The target was the chemotaxis protein CheW from Halobacteria.

Target sequence: MSQATPTDTVEATGQVLEFELGPETYCVDIDYVTEIVDVGELTGLPNAPDYVRGVMDLRGRTTAIVDPKSIFDIDGTDADGQRIIVFDPEIIGDRKAAGWLVDEVRQVVKLDSDTIEAAPDGGREAVRGVINHEDDDRGFVIWVDPQAVHR

Starting minibinder sequence: SRRERLLAAADELIRAIKRKSAGKPELFRMFMGLYLGFLVATRNGDDEFEFTDLVDDDTEEEREFFEDLMDELGIEYEFDGKTYRIDLRKIQ

Predicted complex (target, then binder):
């Protein structure tokens, strides 16, 4: 039936979604992402891990809303995030719908291999690399693997 | 409202992408980038959206796919030989 397809999303399309968590900019491969929505009303889960902010109904699907600032040990901000990056449940987690609460989404861009640097020593296992946009004053963009985060 | 029209257009866009790229996973992946970029621009309230990820000047199929997609949806665009630009204020 099907032909062999490219399985390495970055090498095939190279597109990532950039977003902000506090003062830092992160990105994920767009192959993990199914949509981007505004944060709505969250229903708390008393027994969930601290990094789970609650659940939200997205078009009839109960979706767990994760706070990656807690996972990445980012200094807490006073403001709640205002966007949710919704991940493909076939790829992320145990086929359960999940999204990340982020402060802002920036853009979808194609990665330039010339700008990719190795993750710092002692970094998190989920960090795939660091993108240095030399002619951009946003600083570095931290490239993360959400599948590794949701393990 | 403008936001509601753009979100409705985004819904039509992803449906058309899924239908037109059936059996062509590289096209689907590329034009998921178009869809998500359109959503980012919509959610951020941008007046225009640029799509520059047509990677290869020799990739006529990708250019034709984009132009057919925009024509089907009635979305006007400008092309400068590298970058497509869409004025989000003009979307019906």

All structures and effects on binding described here were computed predictions, not measurements.

## Step 1: G37→R

The substitution G37→R, in helix 2 of the binder, was computed to be strongly unfavorable. G37 had only grazed target V108, and with arginine there the binder could not be placed reliably. Glycine probably allowed a close approach that left no room for a long, charged side chain.

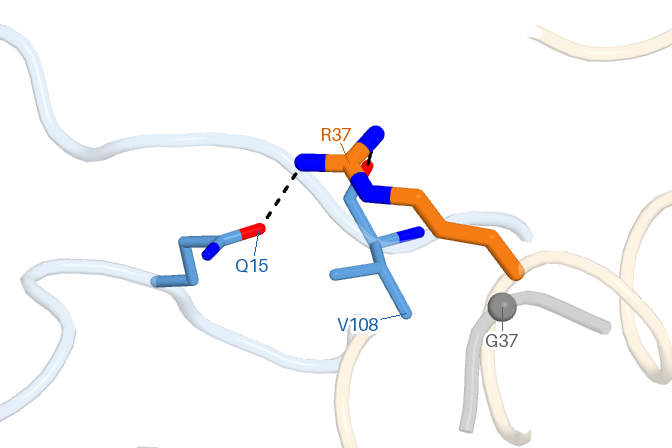
G37→R near target Q15 and V108, with the old side chain in gray, the new one in orange and target residues in blue. Throughout, dashed lines are the polar contacts of just the one model drawn; a bond that most other predictions lack is treated as absent in the text.

## Step 2: D46→R

With D46→R, in a binder loop, predicted affinity increased greatly. D46 had made no lasting contact, whereas arginine hydrogen-bonded to the backbone of target R106, and binder D53 gained a salt bridge to target K110. Arginine is longer than aspartate and can donate hydrogen bonds to a carbonyl, which likely explained the gain. This variant became the parent sequence.

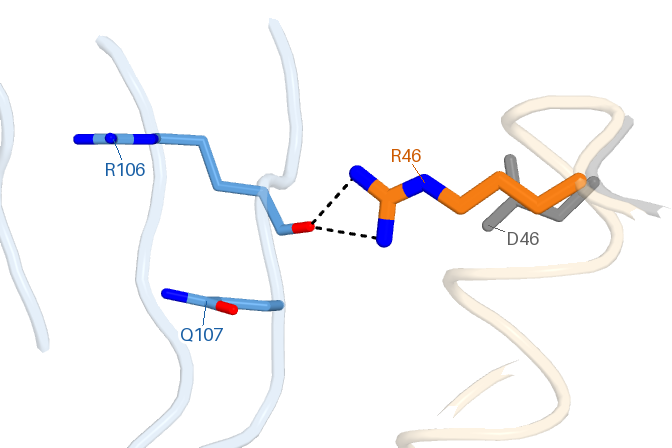
D46→R with target R106 and Q107.

## Step 3: M32→W

The helix 2 variant M32→W was predicted to bind much more weakly than the parent sequence. Methionine had lightly touched target I30, V33 and T34. Tryptophan hydrogen-bonded to the backbone of I30 and V33 and rested against I30 and T34. Elsewhere, however, binder D11 lost its salt bridge to target R59, and binder R43 its packing against target R83. Fitting the bulky ring may have shifted the binder.

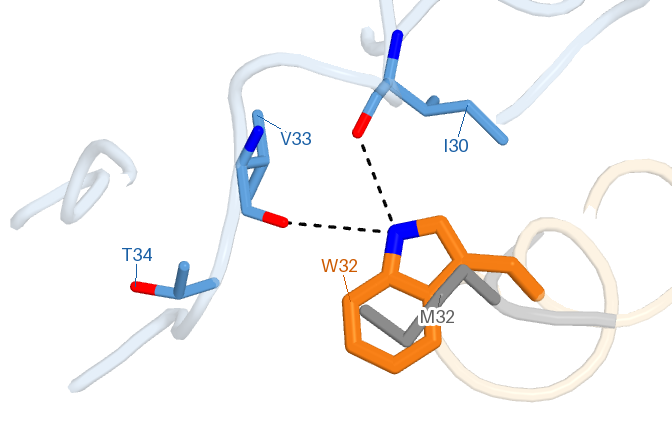
M32→W beside target I30, V33 and T34.

## Step 4: V40→M

Predicted affinity decreased sharply with V40→M in helix 2. Valine had packed against target V105, but the methionine variant had no dependable binding pose. The longer side chain may have overfilled the space against the target's strands.

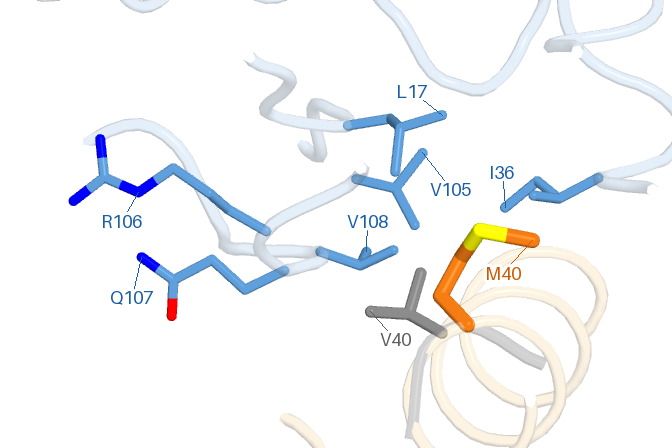
V40→M, overlaid on the parent's pose, near target L17, I36 and V105 to V108.

## Step 5: V40→G

V40→G, at the same position, was computed to be highly unfavorable. The side chain that had met target V105 was gone, and the binder's placement became uncertain. Glycine offers almost no nonpolar surface and tends to loosen helices, and either effect could have contributed.

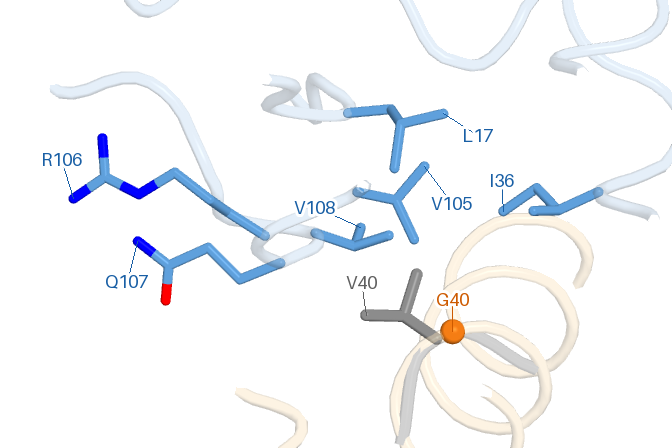
V40→G, overlaid on the parent's pose, with target L17, I36 and V105 to V108.

## Step 6: V40→W

The V40→W variant was predicted to bind far more weakly. Where valine had fitted against target V105, tryptophan gave no well-defined complex. Together with the methionine result, this suggested a size limit that added hydrophobicity could not overcome.

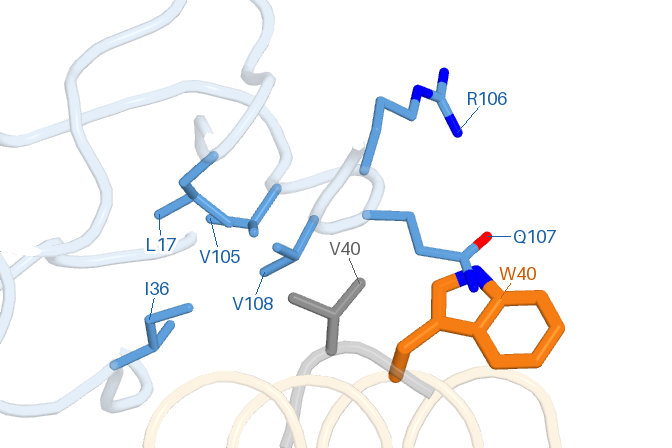
V40→W among target L17, I36 and V105 to V108.

## Step 7: D11→L, M32→V, F51→K and T52→R

Combining D11→L (helix 1), M32→V (helix 2), F51→K (strand 1) and T52→R (a loop) greatly decreased predicted affinity. In the parent sequence, D11 had formed a salt bridge with target R59. The others had made only glancing contacts: M32 with target I30, V33 and T34, F51 with target Q15, and T52 with target K110. The variant could not be positioned with confidence. Removing the salt bridge or adding positive charge near K110 may have hurt, but no single substitution could be blamed.

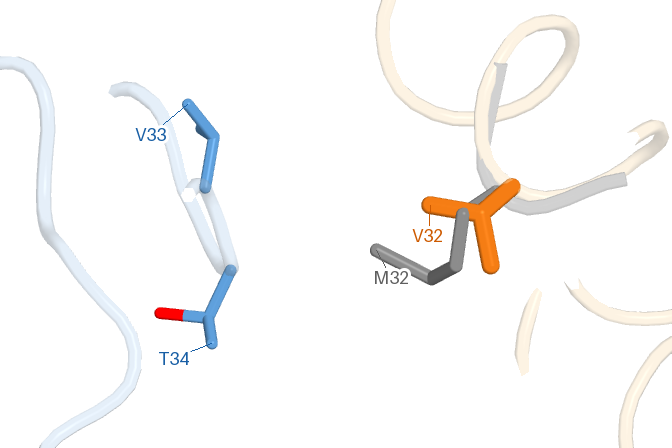
M32→V beside target V33 and T34.

## Step 8: D56→Y

The loop substitution D56→Y left predicted affinity essentially unchanged and was not kept. Aspartate had formed a salt bridge with target K110, while tyrosine found no consistent partner. That charge pair apparently contributed little, as is common for salt bridges exposed to water.

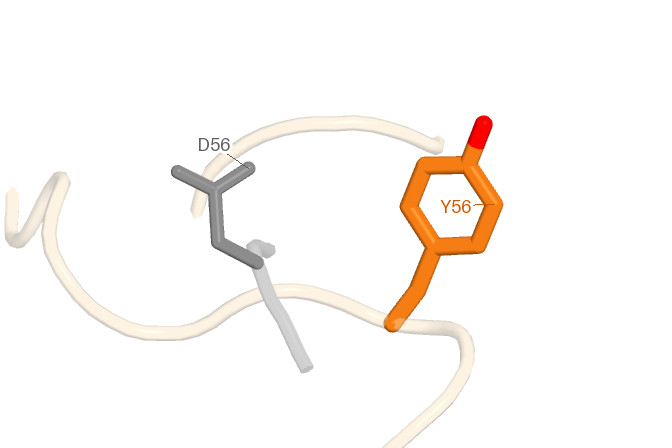
D56→Y, with the parent overlaid on the variant's pose and no target residue near enough to draw.

## Step 9: G33→F, V40→I, R43→L and T83→S

Together, G33→F, V40→I and R43→L in helix 2 and T83→S in a loop were computed to be unfavorable. F33 packed against target Q15, I30, V108 and V109, a surface glycine had at most brushed. I40 reached target L17, I36 and Q107 as well as V105, and binder R29 gained a salt bridge to target D31. Binder position 83 made no stable contact in either form.

L43 still met target I36 and R83, but lacked arginine's salt bridge to D38 and hydrogen bond to the I36 backbone. Hydrogen bonds from binder M30 to target Q15 and from binder R46 to target R106 also disappeared. The polar losses may have outweighed the extra packing, although the individual effects were not separated.

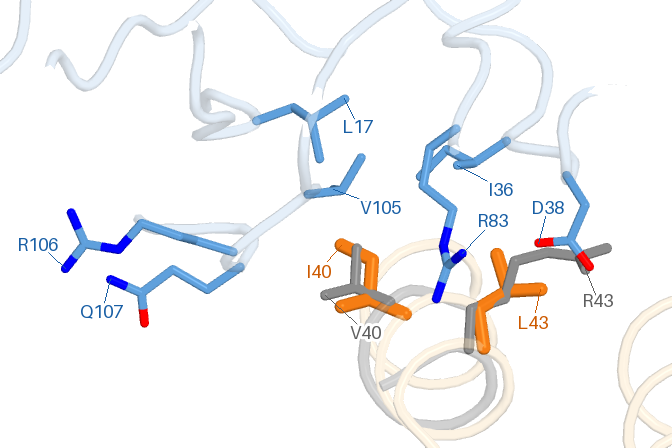
V40→I and R43→L with target L17, I36, D38, R83 and V105 to Q107.

## Step 10: L39→M

With L39→M in helix 2, the binder was predicted to bind more weakly. Leucine had sat against target I36, whereas methionine only skimmed E35 and I36, and the salt bridge from binder D53 to target K110 was lost. Branched leucine may have fitted this strand better than flexible methionine.

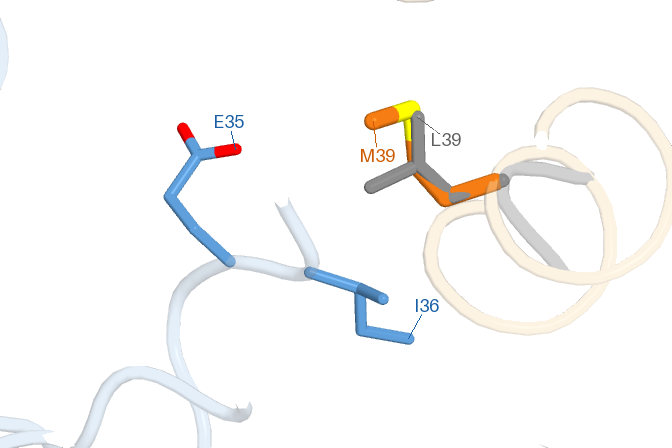
L39→M next to target E35 and I36.

## Step 11: R46→Q

Predicted affinity decreased with the loop substitution R46→Q. Glutamine did not maintain the hydrogen bond to the backbone of target R106. Binder D53 also lost its salt bridge to target K110, although binder R29 gained packing against target T13. Both contacts gained in step 2 were thus undone, suggesting that arginine's reach or charge mattered beyond simply removing aspartate.

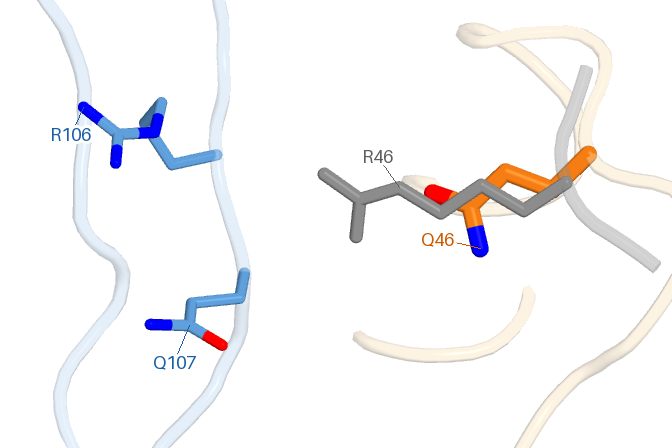
R46→Q with target R106 and Q107.

## Step 12: R29→Y, G33→L, Y35→L and D53→S

A variant carrying R29→Y, G33→L and Y35→L in helix 2 and D53→S in a loop was predicted to bind much more weakly. The three helix residues had made only faint contacts, spread over target Q15, I30, D31, T34 and V108. D53 had packed against and hydrogen-bonded to target Q15 and paired with target K110. No reliable pose emerged, so the cause remained unclear. Crowding at binder position 33, also enlarged in step 9, was one possibility.

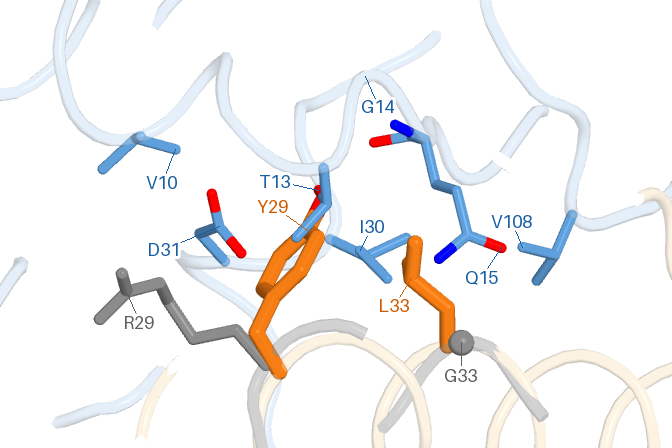
R29→Y and G33→L, overlaid on the parent's pose, near target residues including T13, Q15, I30, D31 and V108.

## Step 13: M32→K

M32→K in helix 2 was computed to be favorable. In place of methionine's light contacts, lysine hydrogen-bonded to the backbone of target I30, D31 and V33 and packed against I30. Binder R29 gained a backbone hydrogen bond to target Q15, while binder L36 lost its packing against target I36, and binder D53 its salt bridge to target K110. Lysine's slender chain probably brought a charged donor to these carbonyls without tryptophan's bulk. This variant became the parent sequence.

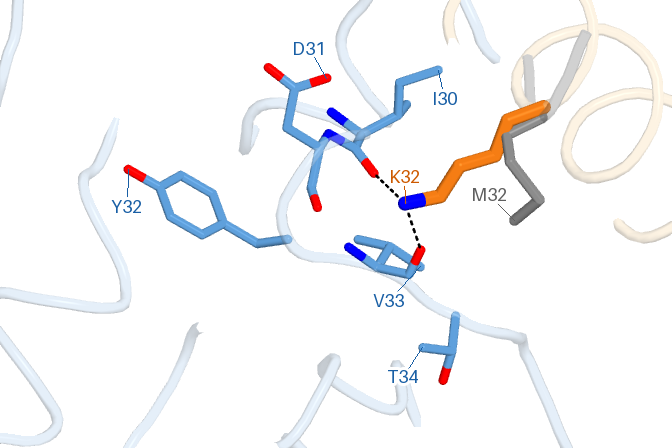
M32→K beside target I30, D31, Y32, V33 and T34.

## Step 14: R43→M, D53→A, R63→M and D68→S

With R43→M in helix 2, D53→A in a loop, and R63→M and D68→S in helix 3, the binder was predicted to bind more tightly. M43 gave up arginine's salt bridge to target D38 and hydrogen bond to the I36 backbone. It kept the packing against target I36, V37 and R83 and the backbone hydrogen bond to R83. A53 lay against target Q15, whereas D53 had by then had no stable contact. Neither helix 3 position engaged the target before or after.

Binder L36 gained packing against target E35 and I36, and binder V40 against target R106, while binder R29 lost its hydrogen bond to target Q15. Closer seating of helix 2 may have explained the gain, but no substitution was tested alone. All four were carried into the parent sequence.

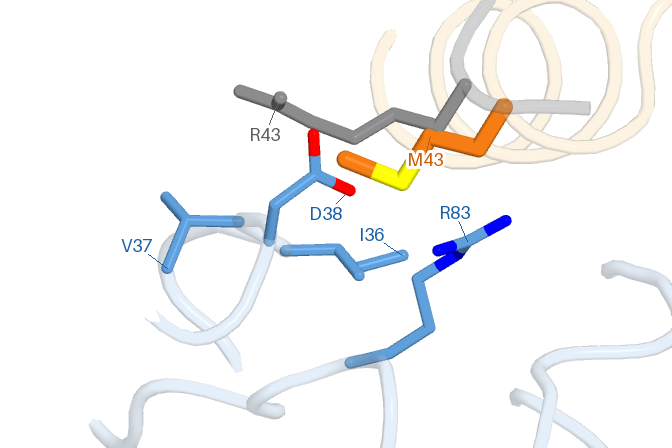
R43→M with target I36, V37, D38 and R83.

## Step 15: V40→A

V40→A in helix 2 was computed to be roughly neutral, and valine was retained. Alanine still packed against target V105 but no longer against R106. Binder N44 gained packing against target E104 and a hydrogen bond to the R106 backbone, which may have compensated. Unlike glycine, alanine preserved a nonpolar contact and is a good helix former.

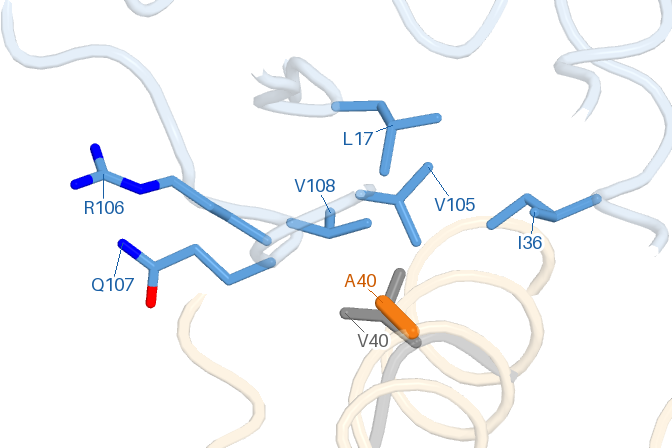
V40→A among target L17, I36 and V105 to V108.

## Step 16: L36→I

Predicted affinity stayed about the same with L36→I in helix 2, which was not kept. Isoleucine retained leucine's contacts with target I30, V33, E35 and I36 and added L17 and V108. Nearby, binder L39 lost its packing against target I36. This largely hydrophobic patch seemed to accept either isomer, with contacts redistributed for no net gain.

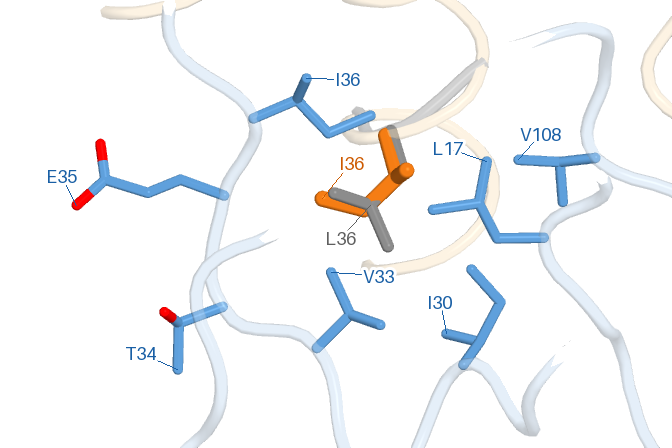
Binder L36→I with target L17, I30, V33 to I36 and V108.

## Step 17: L39→M

Repeated in the current parent sequence, L39→M made no appreciable difference to predicted affinity and was not adopted. Leucine had packed against target E35 and I36, while methionine only brushed I36. The contacts did not explain why similar loosening had carried a penalty in step 10 but not here.

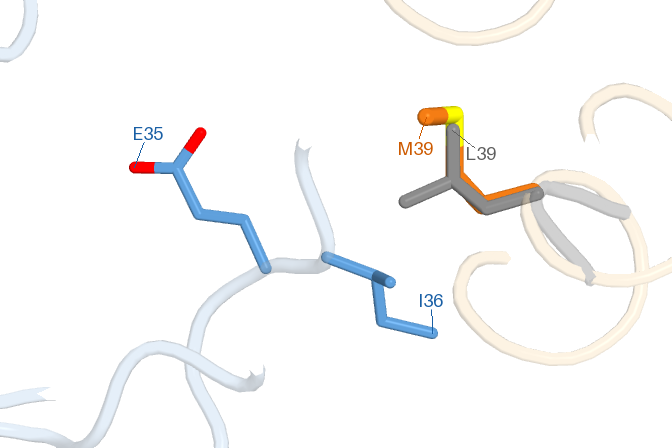
L39→M beside target E35 and I36.

## What the predictions favored

The best design came from step 14 and was predicted to bind far more tightly than the starting sequence, with a confidently modelled interface. It carried M32→K, R43→M, D46→R, D53→A, R63→M and D68→S.

Final sequence: SRRERLLAAADELIRAIKRKSAGKPELFRMFKGLYLGFLVATMNGRDEFEFTALVDDDTEEEMEFFESLMDELGIEYEFDGKTYRIDLRKIQ

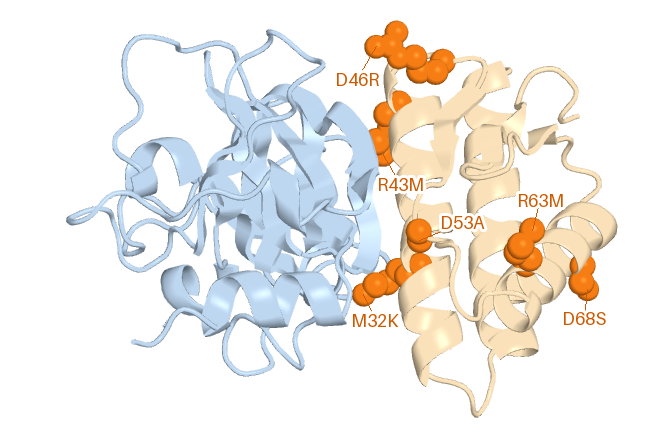
The final complex, with the target in pale blue, the binder in pale orange and side chains that differ from the start as orange spheres.

Binder helix 2 carried most of the interface, with L36, L39, V40 and M43 lying against target I30, V33, E35 to V37, R83, V105 and R106. The predictions favored nonpolar side chains of the appropriate size along this helix: leucine or isoleucine at 36, leucine as the safer choice at 39, and valine or alanine at 40. Methionine could replace arginine at 43, at least alongside the other step 14 substitutions.

Around this core, they favored long, positively charged donors able to reach the target's backbone. Lysine at binder position 32 and arginine at 46 were the only single substitutions that increased predicted affinity, although the R46 hydrogen bond was not among the final model's contacts. Binder N44 and T52 also bonded to the target backbone, at V105 and K110. Binder M30 and A53 met target Q15, and binder R3 paired with target D38. Salt bridges to target K110 appeared dispensable.

The predictions disfavored arginine in place of binder G37, tryptophan at 32, and methionine, tryptophan or glycine at 40. Large residues at binder position 33 were also suspect, though tested only in combinations. Added contacts at one position did not raise predicted affinity reliably, since they could come at the expense of others.